A tyrosine in a loop between two strands is the landmark of this site, on a winged helix-turn-helix transcriptional regulator from Bacillota. Nearby helices add serines, a leucine, a lysine and an arginine. The starting binder, a 77-residue minibinder, lays its second helix across this surface and sets its third against the tyrosine.

Target sequence: MAELLEVLRSLADETRYKLIKLLLQYDYCVSALAKKLNISESAVSQQLKVLRQAGLIKGDKRGYYTHYYVERQLLQQAAQDLEQLAHLAPRSTACPHPNKGSCRCERREKDE

Starting binder: PSKEEIIDEIIEDEIEEFYEEHLKDEKDEEDIYLYNEVFLTSFKKALRRKGYNVELSDKDKELIVDKFIEAIRRIKQ

Folding the sequences together gives this model.
């Protein structure tokens, strides 16, 4: 649950989503990503920080470059968690209140 | 001045402002690496502003980045 929300928050941005798509194809450095997205290197670095702190990407230092790659397992786990959420079973019983006065849900809200 | 002396001068002149702008709130040392290329871009601009006509090889860039990382570590001490 907490890991799913961290992944979702890190992906809830158009630029970060584009960065993840690029990094799933190849382990680019900051300069290469900036060129591909036509944004500044500083903007890329700021967005990659969010992804790295969520654990979705890791760095591989190669001389003065650092190349980044996606932790596919974390992304796959988030996809599985979302699928499980979409398949939660409905409750088997309806609220019993229709012929017994006001809804217990409403009484609970007021009482306290 | 030698190329290394020019590099040291520029790093000395630029590092504090760069740290304040990009790295002062960073606790994770690995986040520094995200800014290596950002610093190289700032370095090249400073080189031009000071009027130096020096081309930077890949070896020069590697030296600049190593010195950058070391300078940031000293500030964080």
């Amino acid at each position: 649950m907490a890991e799913l929300l961290e992944v979702l928050r890190s992906l809830a941005d158009e630029t970060r989503y584009k960065l993840i798509k690029l990094l799933l194809q190849y382990d680019y450095c900051v300069s290469a990503l900036a060129k591909k997205l036509n944004i500044s290197e500083s903007a890329v670095s700021q967005q990659l920080k969010v992804l790295r702190q969520a654990g979705l990407i890791k760095g591989d230092k190669r001389g003065y470059y650092t190349h980044y790659y996606v932790e596919r397992q974390l992304l796959q786990q988030a996809a599985q968690d979302l699928e499980q959420l979409a398949h939660l079973a409905p409750r088997s019983t309806a609220c019993p209140h229709p012929n017994k006065g006001s809804c217990r849900c409403e009484r609970r809200e007021k009482d306290e | 001045p030698s190329k290394e002396e020019i590099i040291d001068e520029i790093i000395e002149d630029e590092i504090e402002e760069f740290y304040e702008e990009h790295l002062k709130d960073e606790k994770d040392e690995e986040d520094i690496y995200l800014y290596n290329e950002v610093f190289l871009t700032s370095f090249k601009k400073a080189l031009r502003r000071k009027g130096y006509n020096v081309e930077l090889s890949d070896k020069d860039k590697e030296l600049i980045v190593d010195k950058f990382i070391e300078a940031i570590r000293r500030i964080k001490q």

The structures here are computed, not measured, so read every effect on binding as a prediction. Each step changes the binder and compares the result with the reference, the best design up to that point.

We begin with tyrosine in place of Asp28 and leucine in place of Glu30. Asp28, in a binder loop, forms a salt bridge with the target's Arg52, which Glu30 in the second helix only grazes. Swap these in and the design ends up a far weaker binder in the prediction. Leu30 rests against that arginine, but Tyr28 merely brushes it, and a new salt bridge from binder Asp66 to target Lys61 does not compensate. Losing the charge pair at 28 is the likely cost, though the two changes cannot be separated.

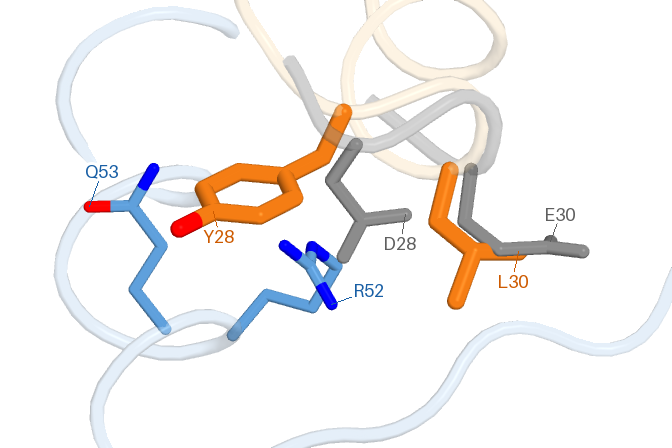
Tyrosine in place of Asp28 and leucine in place of Glu30 near target Arg52 and Gln53, with old side chains gray, new ones orange and target residues blue. Only one of the repeated predictions is pictured each time, with dashes for its possible hydrogen bonds; the discussion ignores those that don't recur across predictions.

Next come serine in place of Asp31 and tryptophan in place of Tyr33, both in the second helix. Asp31 lies against the target's Lys49, pairs with its Arg52 and hydrogen-bonds to its Gln53, while Tyr33 skims target Thr66 and Tyr68. My guess, from the model, is that this leaves binding about unchanged. The serine keeps only a faint touch on the arginine, while Trp33 settles onto target Lys61 and Thr66. A gain may offset a loss, or neither may matter much.

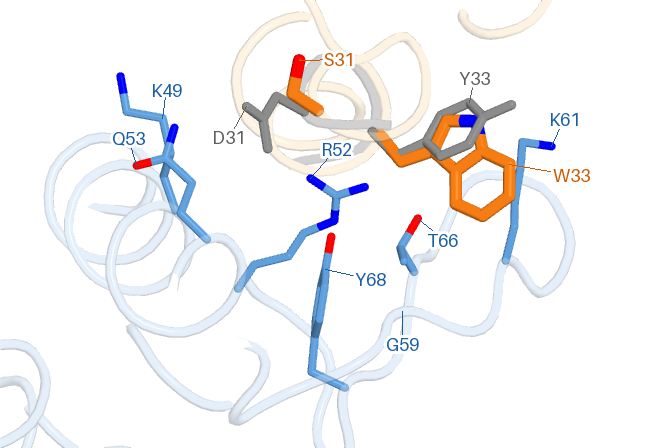
Serine in place of Asp31 and tryptophan in place of Tyr33, with target Lys49, Arg52, Gln53, Lys61 and Thr66.

Now consider glutamate in place of Asp25 and glutamine in place of Asn36. Asp25, in the loop, has no lasting contact, and Asn36, in the second helix, hardly reaches the target's Tyr64 and Thr66. All told, this variant is predicted to bind more strongly, and it becomes the reference. Gln36 hydrogen-bonds to the Tyr64 backbone and to Thr66, and binder Leu34 gains a backbone hydrogen bond to target Tyr68. Glu25 still has no steady partner, so the likelier explanation is that glutamine's extra methylene brings its amide within reach.

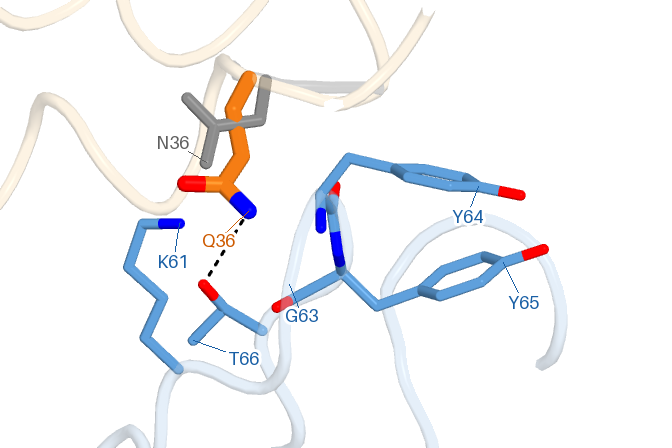
Glutamine in place of Asn36, beside target Tyr64, Tyr65 and Thr66.

The following step puts leucine in place of Asp28, the partner of target Arg52, and tryptophan in place of Val65, which presses on target Tyr64 from the third helix. The computed outcome is a greatly destabilized complex. Leu28 finds no steady contact and Trp65 only glances off the tyrosine, which binder Asp58 also releases. Binder Gln36 now lies against that ring, but the lost salt bridge and the bulky tryptophan could each outweigh this.

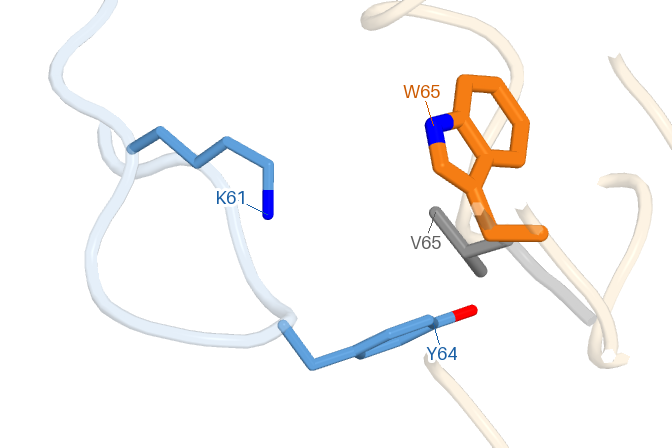
Tryptophan in place of Val65, near target Lys61 and Tyr64.

Take aspartate in place of Glu26 and lysine in place of Glu30. Glu26, in the loop, leans on the target's Lys49 and forms a salt bridge with it, while Glu30 grazes target Arg52. These changes leave the predicted hold on the target much as it was. Asp26 keeps the salt bridge, and Lys30 stays at the fringe of the arginine, perhaps too loosely engaged for the reversed charge to matter.

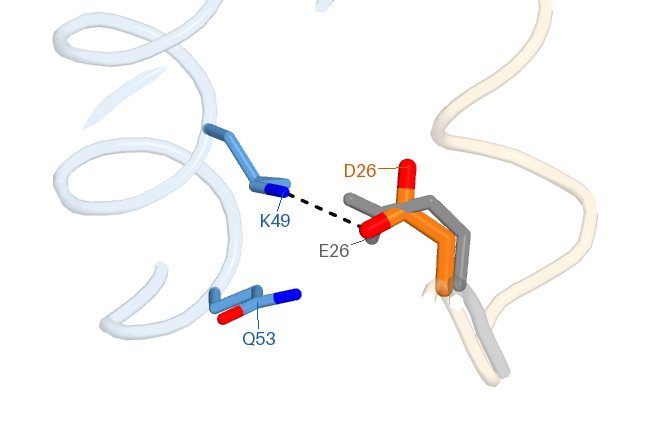
Aspartate in place of Glu26, near target Lys49 and Gln53.

Then we have glutamine in place of Glu14, a first-helix residue without steady target contact, and lysine in place of Gln36, which hydrogen-bonds to target Tyr64 and Thr66. Swap them in and the design ends up a weaker predicted binder. Gln14 stays out of contact. Lys36 keeps those bonds and lies against target Tyr64 and Tyr65, while binder Glu37 loses its grip on target Cys29 and Ser31. The contacts do not settle the cause, but a positive charge may be unwelcome so near the target's Lys61.

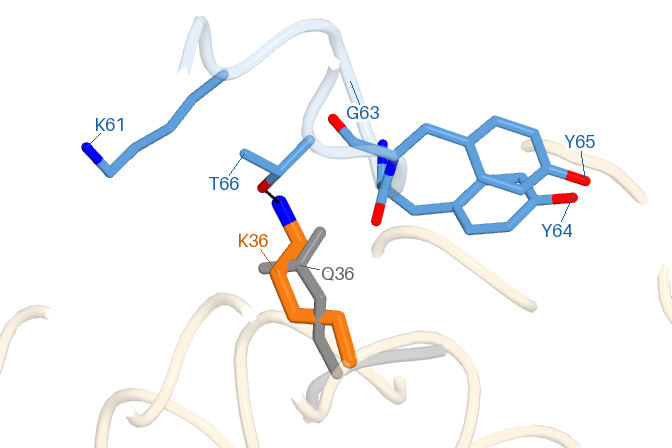
Lysine in place of Gln36, among target Lys61, Tyr64, Tyr65 and Thr66.

Within the second helix, try histidine in place of Leu34 and alanine in place of Tyr35. Leu34 nestles against the target's Leu48, Lys49 and Tyr68, with backbone hydrogen bonds to target Ser45 and Tyr68; Tyr35 covers the same serine. My guess, following the computation, is that this weakens binding severely. The model cannot place the binder reliably, so there are no new contacts to read. Plausibly a polar ring suits the greasy patch poorly, and alanine gives up useful surface.

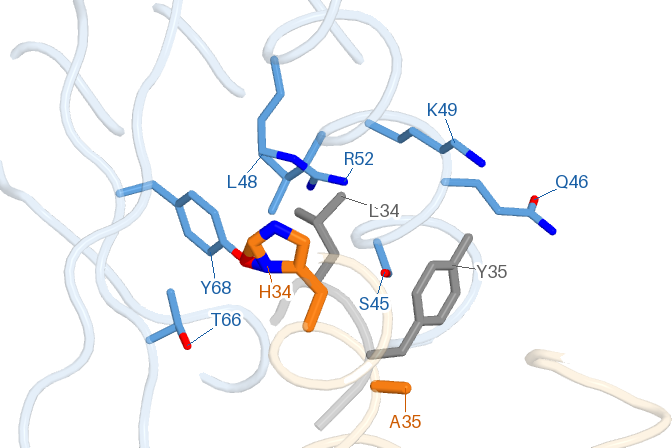
Histidine in place of Leu34 and alanine in place of Tyr35, by target Ser45, Leu48, Lys49 and Tyr68.

A single change follows, valine in place of the binder's Lys61, which lies along target Tyr64 from the third helix. All told, this variant is expected to bind much more weakly. Val61 still touches the ring, but binder Leu40 loses contact with it, and binder Leu34 loses its backbone bond to target Tyr68. Lysine's long, flexible chain and terminal charge may suit an aromatic ring in a way a short, branched residue cannot.

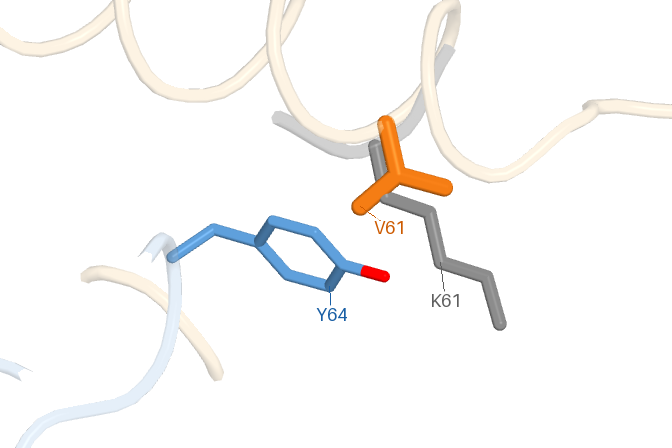
Valine in place of binder Lys61, against target Tyr64.

Now take phenylalanine in place of Leu34, which sits against target Leu48, Lys49 and Tyr68, and threonine in place of Val65, which touches target Tyr64. The modeled outcome is a badly destabilized complex, with no trustworthy arrangement to inspect. Phenylalanine is hydrophobic too, so shape may count at 34, although adding a hydroxyl at 65 could equally be responsible.

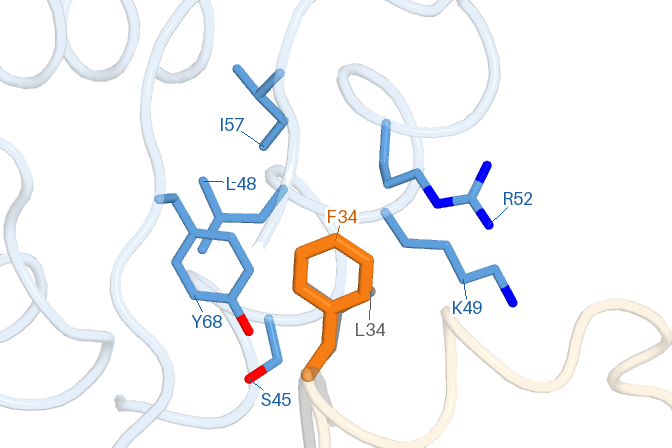
Phenylalanine in place of Leu34, near target Leu48, Lys49 and Tyr68.

Another step brings arginine in place of Glu37 and phenylalanine in place of binder Lys61, the neighbor of target Tyr64. From the second helix, Glu37 touches the target's Cys29, Val30 and Tyr65, and hydrogen-bonds to the backbone of its Val30 and Ser31 and to the serine side chain. The changes leave the predicted hold far looser. Arg37 trades those bonds for a salt bridge with target Glu41, and Phe61 still meets the tyrosine. Since valine at 61 is costly alone, removing the lysine may be enough to explain this.

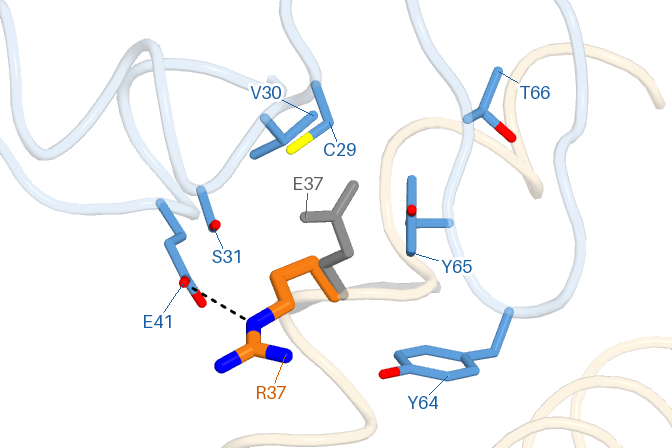
Arginine in place of Glu37, with target Cys29, Val30, Ser31 and Glu41.

Aspartate in place of Glu26 returns, now with asparagine in place of Asp66 in the third helix. The old residues form salt bridges with target Lys49 and Lys61, respectively. Swap these in and the design is predicted to bind much like the reference. Asp26 preserves its pairing, while Asn66 scarcely reaches its lysine, suggesting that this second bridge contributes little.

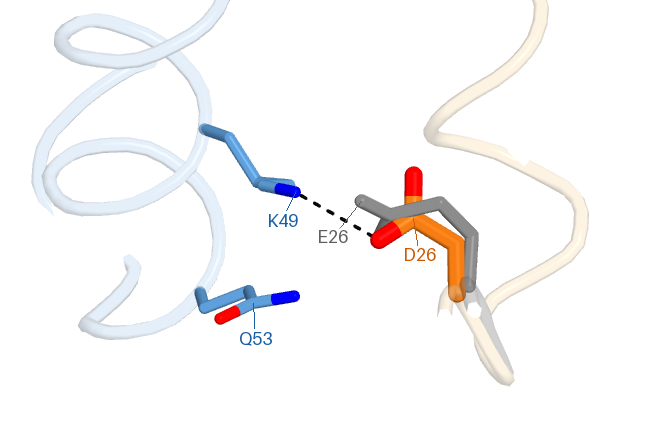
Aspartate in place of Glu26, beside target Lys49 and Gln53.

Consider glutamate in place of Lys27, a loop residue with no lasting target contact, and glycine in place of Glu30, which grazes target Arg52. My guess, based on the model, is that this strengthens binding, and both changes pass into the reference. Neither new residue gains a contact, so the interface offers no direct explanation. Extra negative charge at 27 may suit the target's nearby Lys49 and Arg52, or glycine may let the loop settle differently.

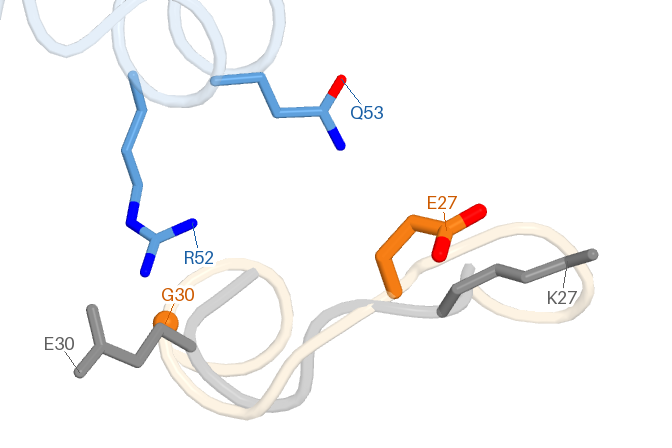
Glutamate in place of Lys27 and glycine in place of Glu30, near target Arg52 and Gln53.

We move to valine in place of Leu34 and glycine in place of Tyr35, residues that together cover target Ser45, Leu48, Lys49 and Tyr68. All told, the variant is computed to bind far more weakly. No dependable complex emerges. Both side chains shrink, and both new residues favor helices less, so packing and helix stability may suffer together.

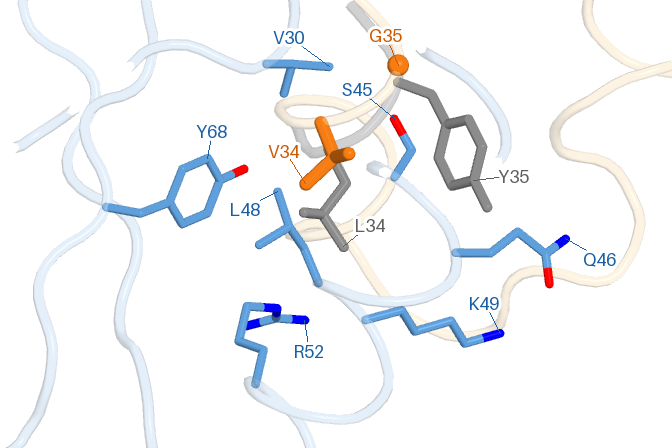
Valine in place of Leu34 and glycine in place of Tyr35, near target Ser45, Leu48, Lys49 and Tyr68.

Next is alanine in place of Glu26, which in the current reference only brushes target Lys49. The predicted outcome is a more stable complex, and this design takes over as the reference. Ala26 is just as marginal a contact, but binder Glu25 now makes a backbone hydrogen bond to that lysine. Trimming a side chain that no longer holds a salt bridge probably lets the loop sit more favorably.

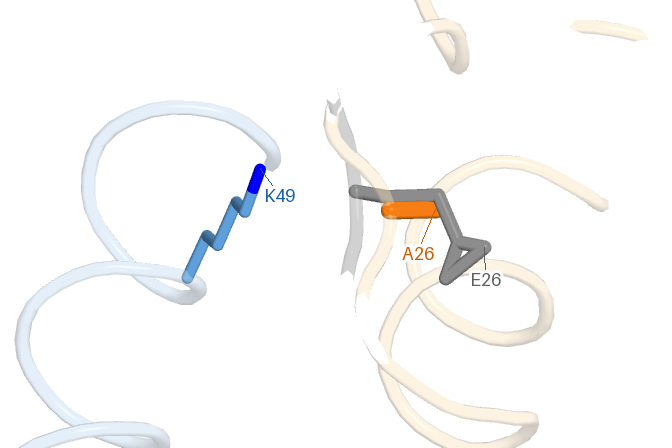
Alanine in place of Glu26, near target Lys49.

Next door comes tyrosine in place of Glu25, whose backbone bonds to target Lys49. This leaves the modeled hold essentially as it was. Tyr25 makes the same bond, as one might expect when the main chain does the work.

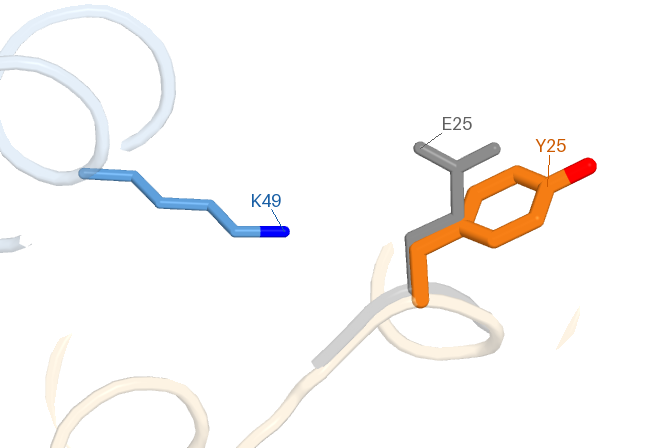
Tyrosine in place of Glu25, beside target Lys49.

Then try alanine in place of Glu37, with its hydrogen bonds to target Val30 and Ser31 and its packing against target Cys29 and Tyr65. Swap it in and predicted binding ends up about level with the reference. Ala37 touches only the valine, and binder Gln36 exchanges its bond to the target's Tyr64 backbone for contact with target Tyr65. Glutamate's bonds may barely repay the cost of stripping water from its charge, so a well-connected residue need not be essential.

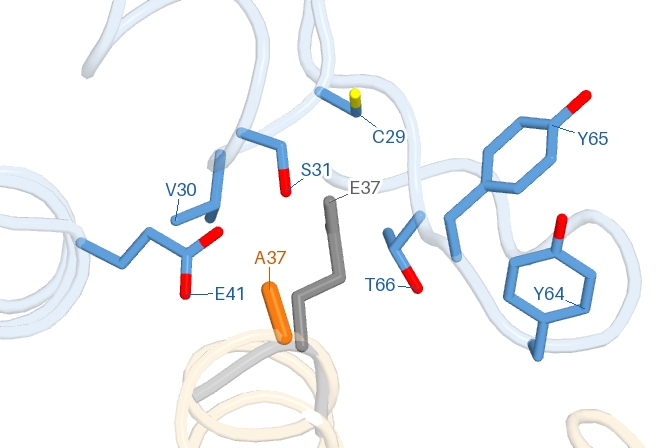
Alanine in place of Glu37, with target Cys29, Val30, Ser31 and Tyr65.

Now come tyrosine in place of Gly30, at the edge of target Arg52, and histidine in place of Val38, which rests on target Glu41 and Ser42 from the second helix. My guess from the prediction is that this weakens binding sharply. The model finds no convincing placement. Both changes add bulk, and either could crowd the helix off the target.

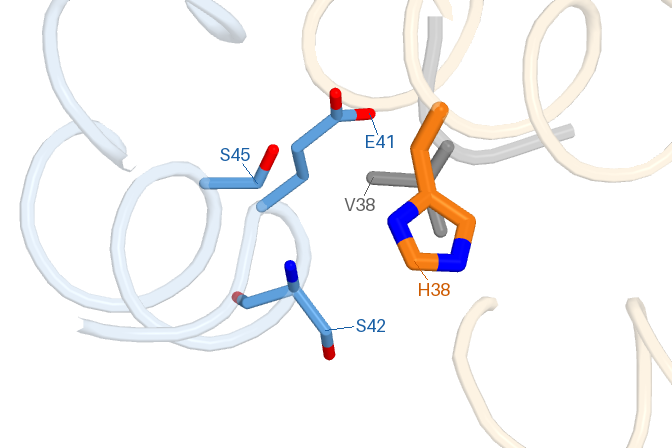
Histidine in place of Val38, by target Glu41, Ser42 and Ser45.

Take tryptophan in place of Asp31, which engages target Lys49, Arg52 and Gln53. All told, this variant is predicted to bind more weakly. Trp31 keeps only the packing on the lysine, and binder Glu25 loses its backbone bond there. Serine also gives up the polar contacts without a net penalty, albeit alongside another change, so tryptophan's bulk may be part of the trouble.

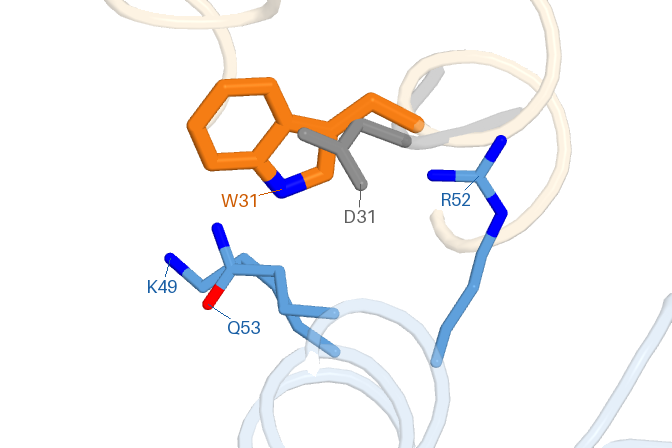
Tryptophan in place of Asp31, near target Lys49, Arg52 and Gln53.

Consider also glutamate in place of Tyr35, which covers target Ser45, and leucine in place of Gln36, which hydrogen-bonds to target Tyr64 and Thr66. The computed outcome is a less stable complex. Glu35 hydrogen-bonds to the serine, while binder Leu34 loses its own backbone bond there. Leu36 lies against target Lys61, Tyr64 and Tyr65, but its side chain cannot hydrogen-bond. Losing either the ring or the amide could account for the drop.

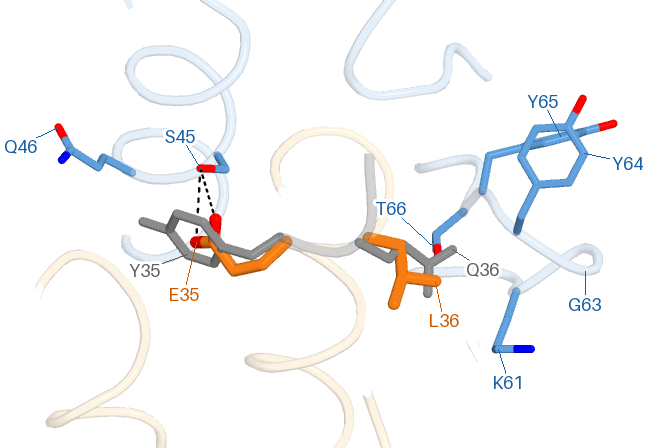
Glutamate in place of Tyr35 and leucine in place of Gln36, with target Ser45, Lys61, Tyr64, Tyr65 and Thr66.

The best design overall carries Glu25, Ala26, Glu27, Gly30 and Gln36. It is predicted to bind far better than the start, with a confidently modeled interface.

Final binder: PSKEEIIDEIIEDEIEEFYEEHLKEAEDEGDIYLYQEVFLTSFKKALRRKGYNVELSDKDKELIVDKFIEAIRRIKQ

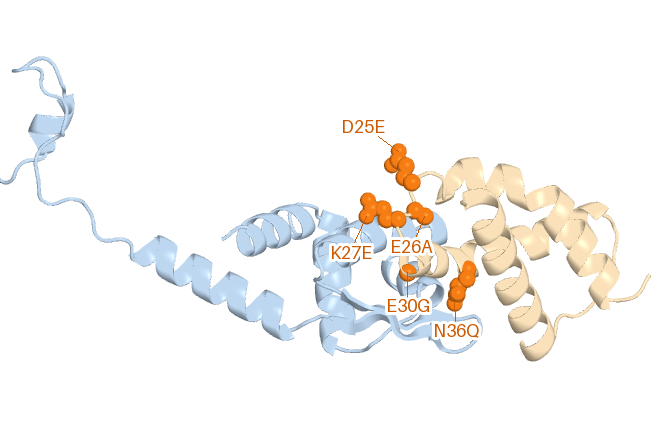
The whole final complex, with the target pale blue, the binder pale orange and side chains that differ from the start as orange spheres.

What the predictions favor for this target is a second helix with leucine at 34 against target Leu48, Lys49 and Tyr68, tyrosine at 35 over target Ser45, and a compact valine at 38. At 36 they favor glutamine, a neutral amide long enough to reach the target's Tyr64 backbone and Thr66. Around that tyrosine's ring, keep binder Leu40, Asp58, Lys61, Glu62 and Val65. The evidence is clearest for the lysine; positions 34, 35, 36, 38 and 65 are changed only in pairs, and the other three are untested.

Facing the target's Lys49 and Arg52, the predictions favor aspartate at 28, aspartate or another small polar residue at 31, and alanine at 26. Glutamate at 27 and glycine at 30 help as a pair. Position 25 accepts tyrosine, and position 37 accepts alanine. Avoid reshaping Leu34, replacing binder Lys61, giving up the acid at 28, or putting bulky rings at 31, 38 or 65.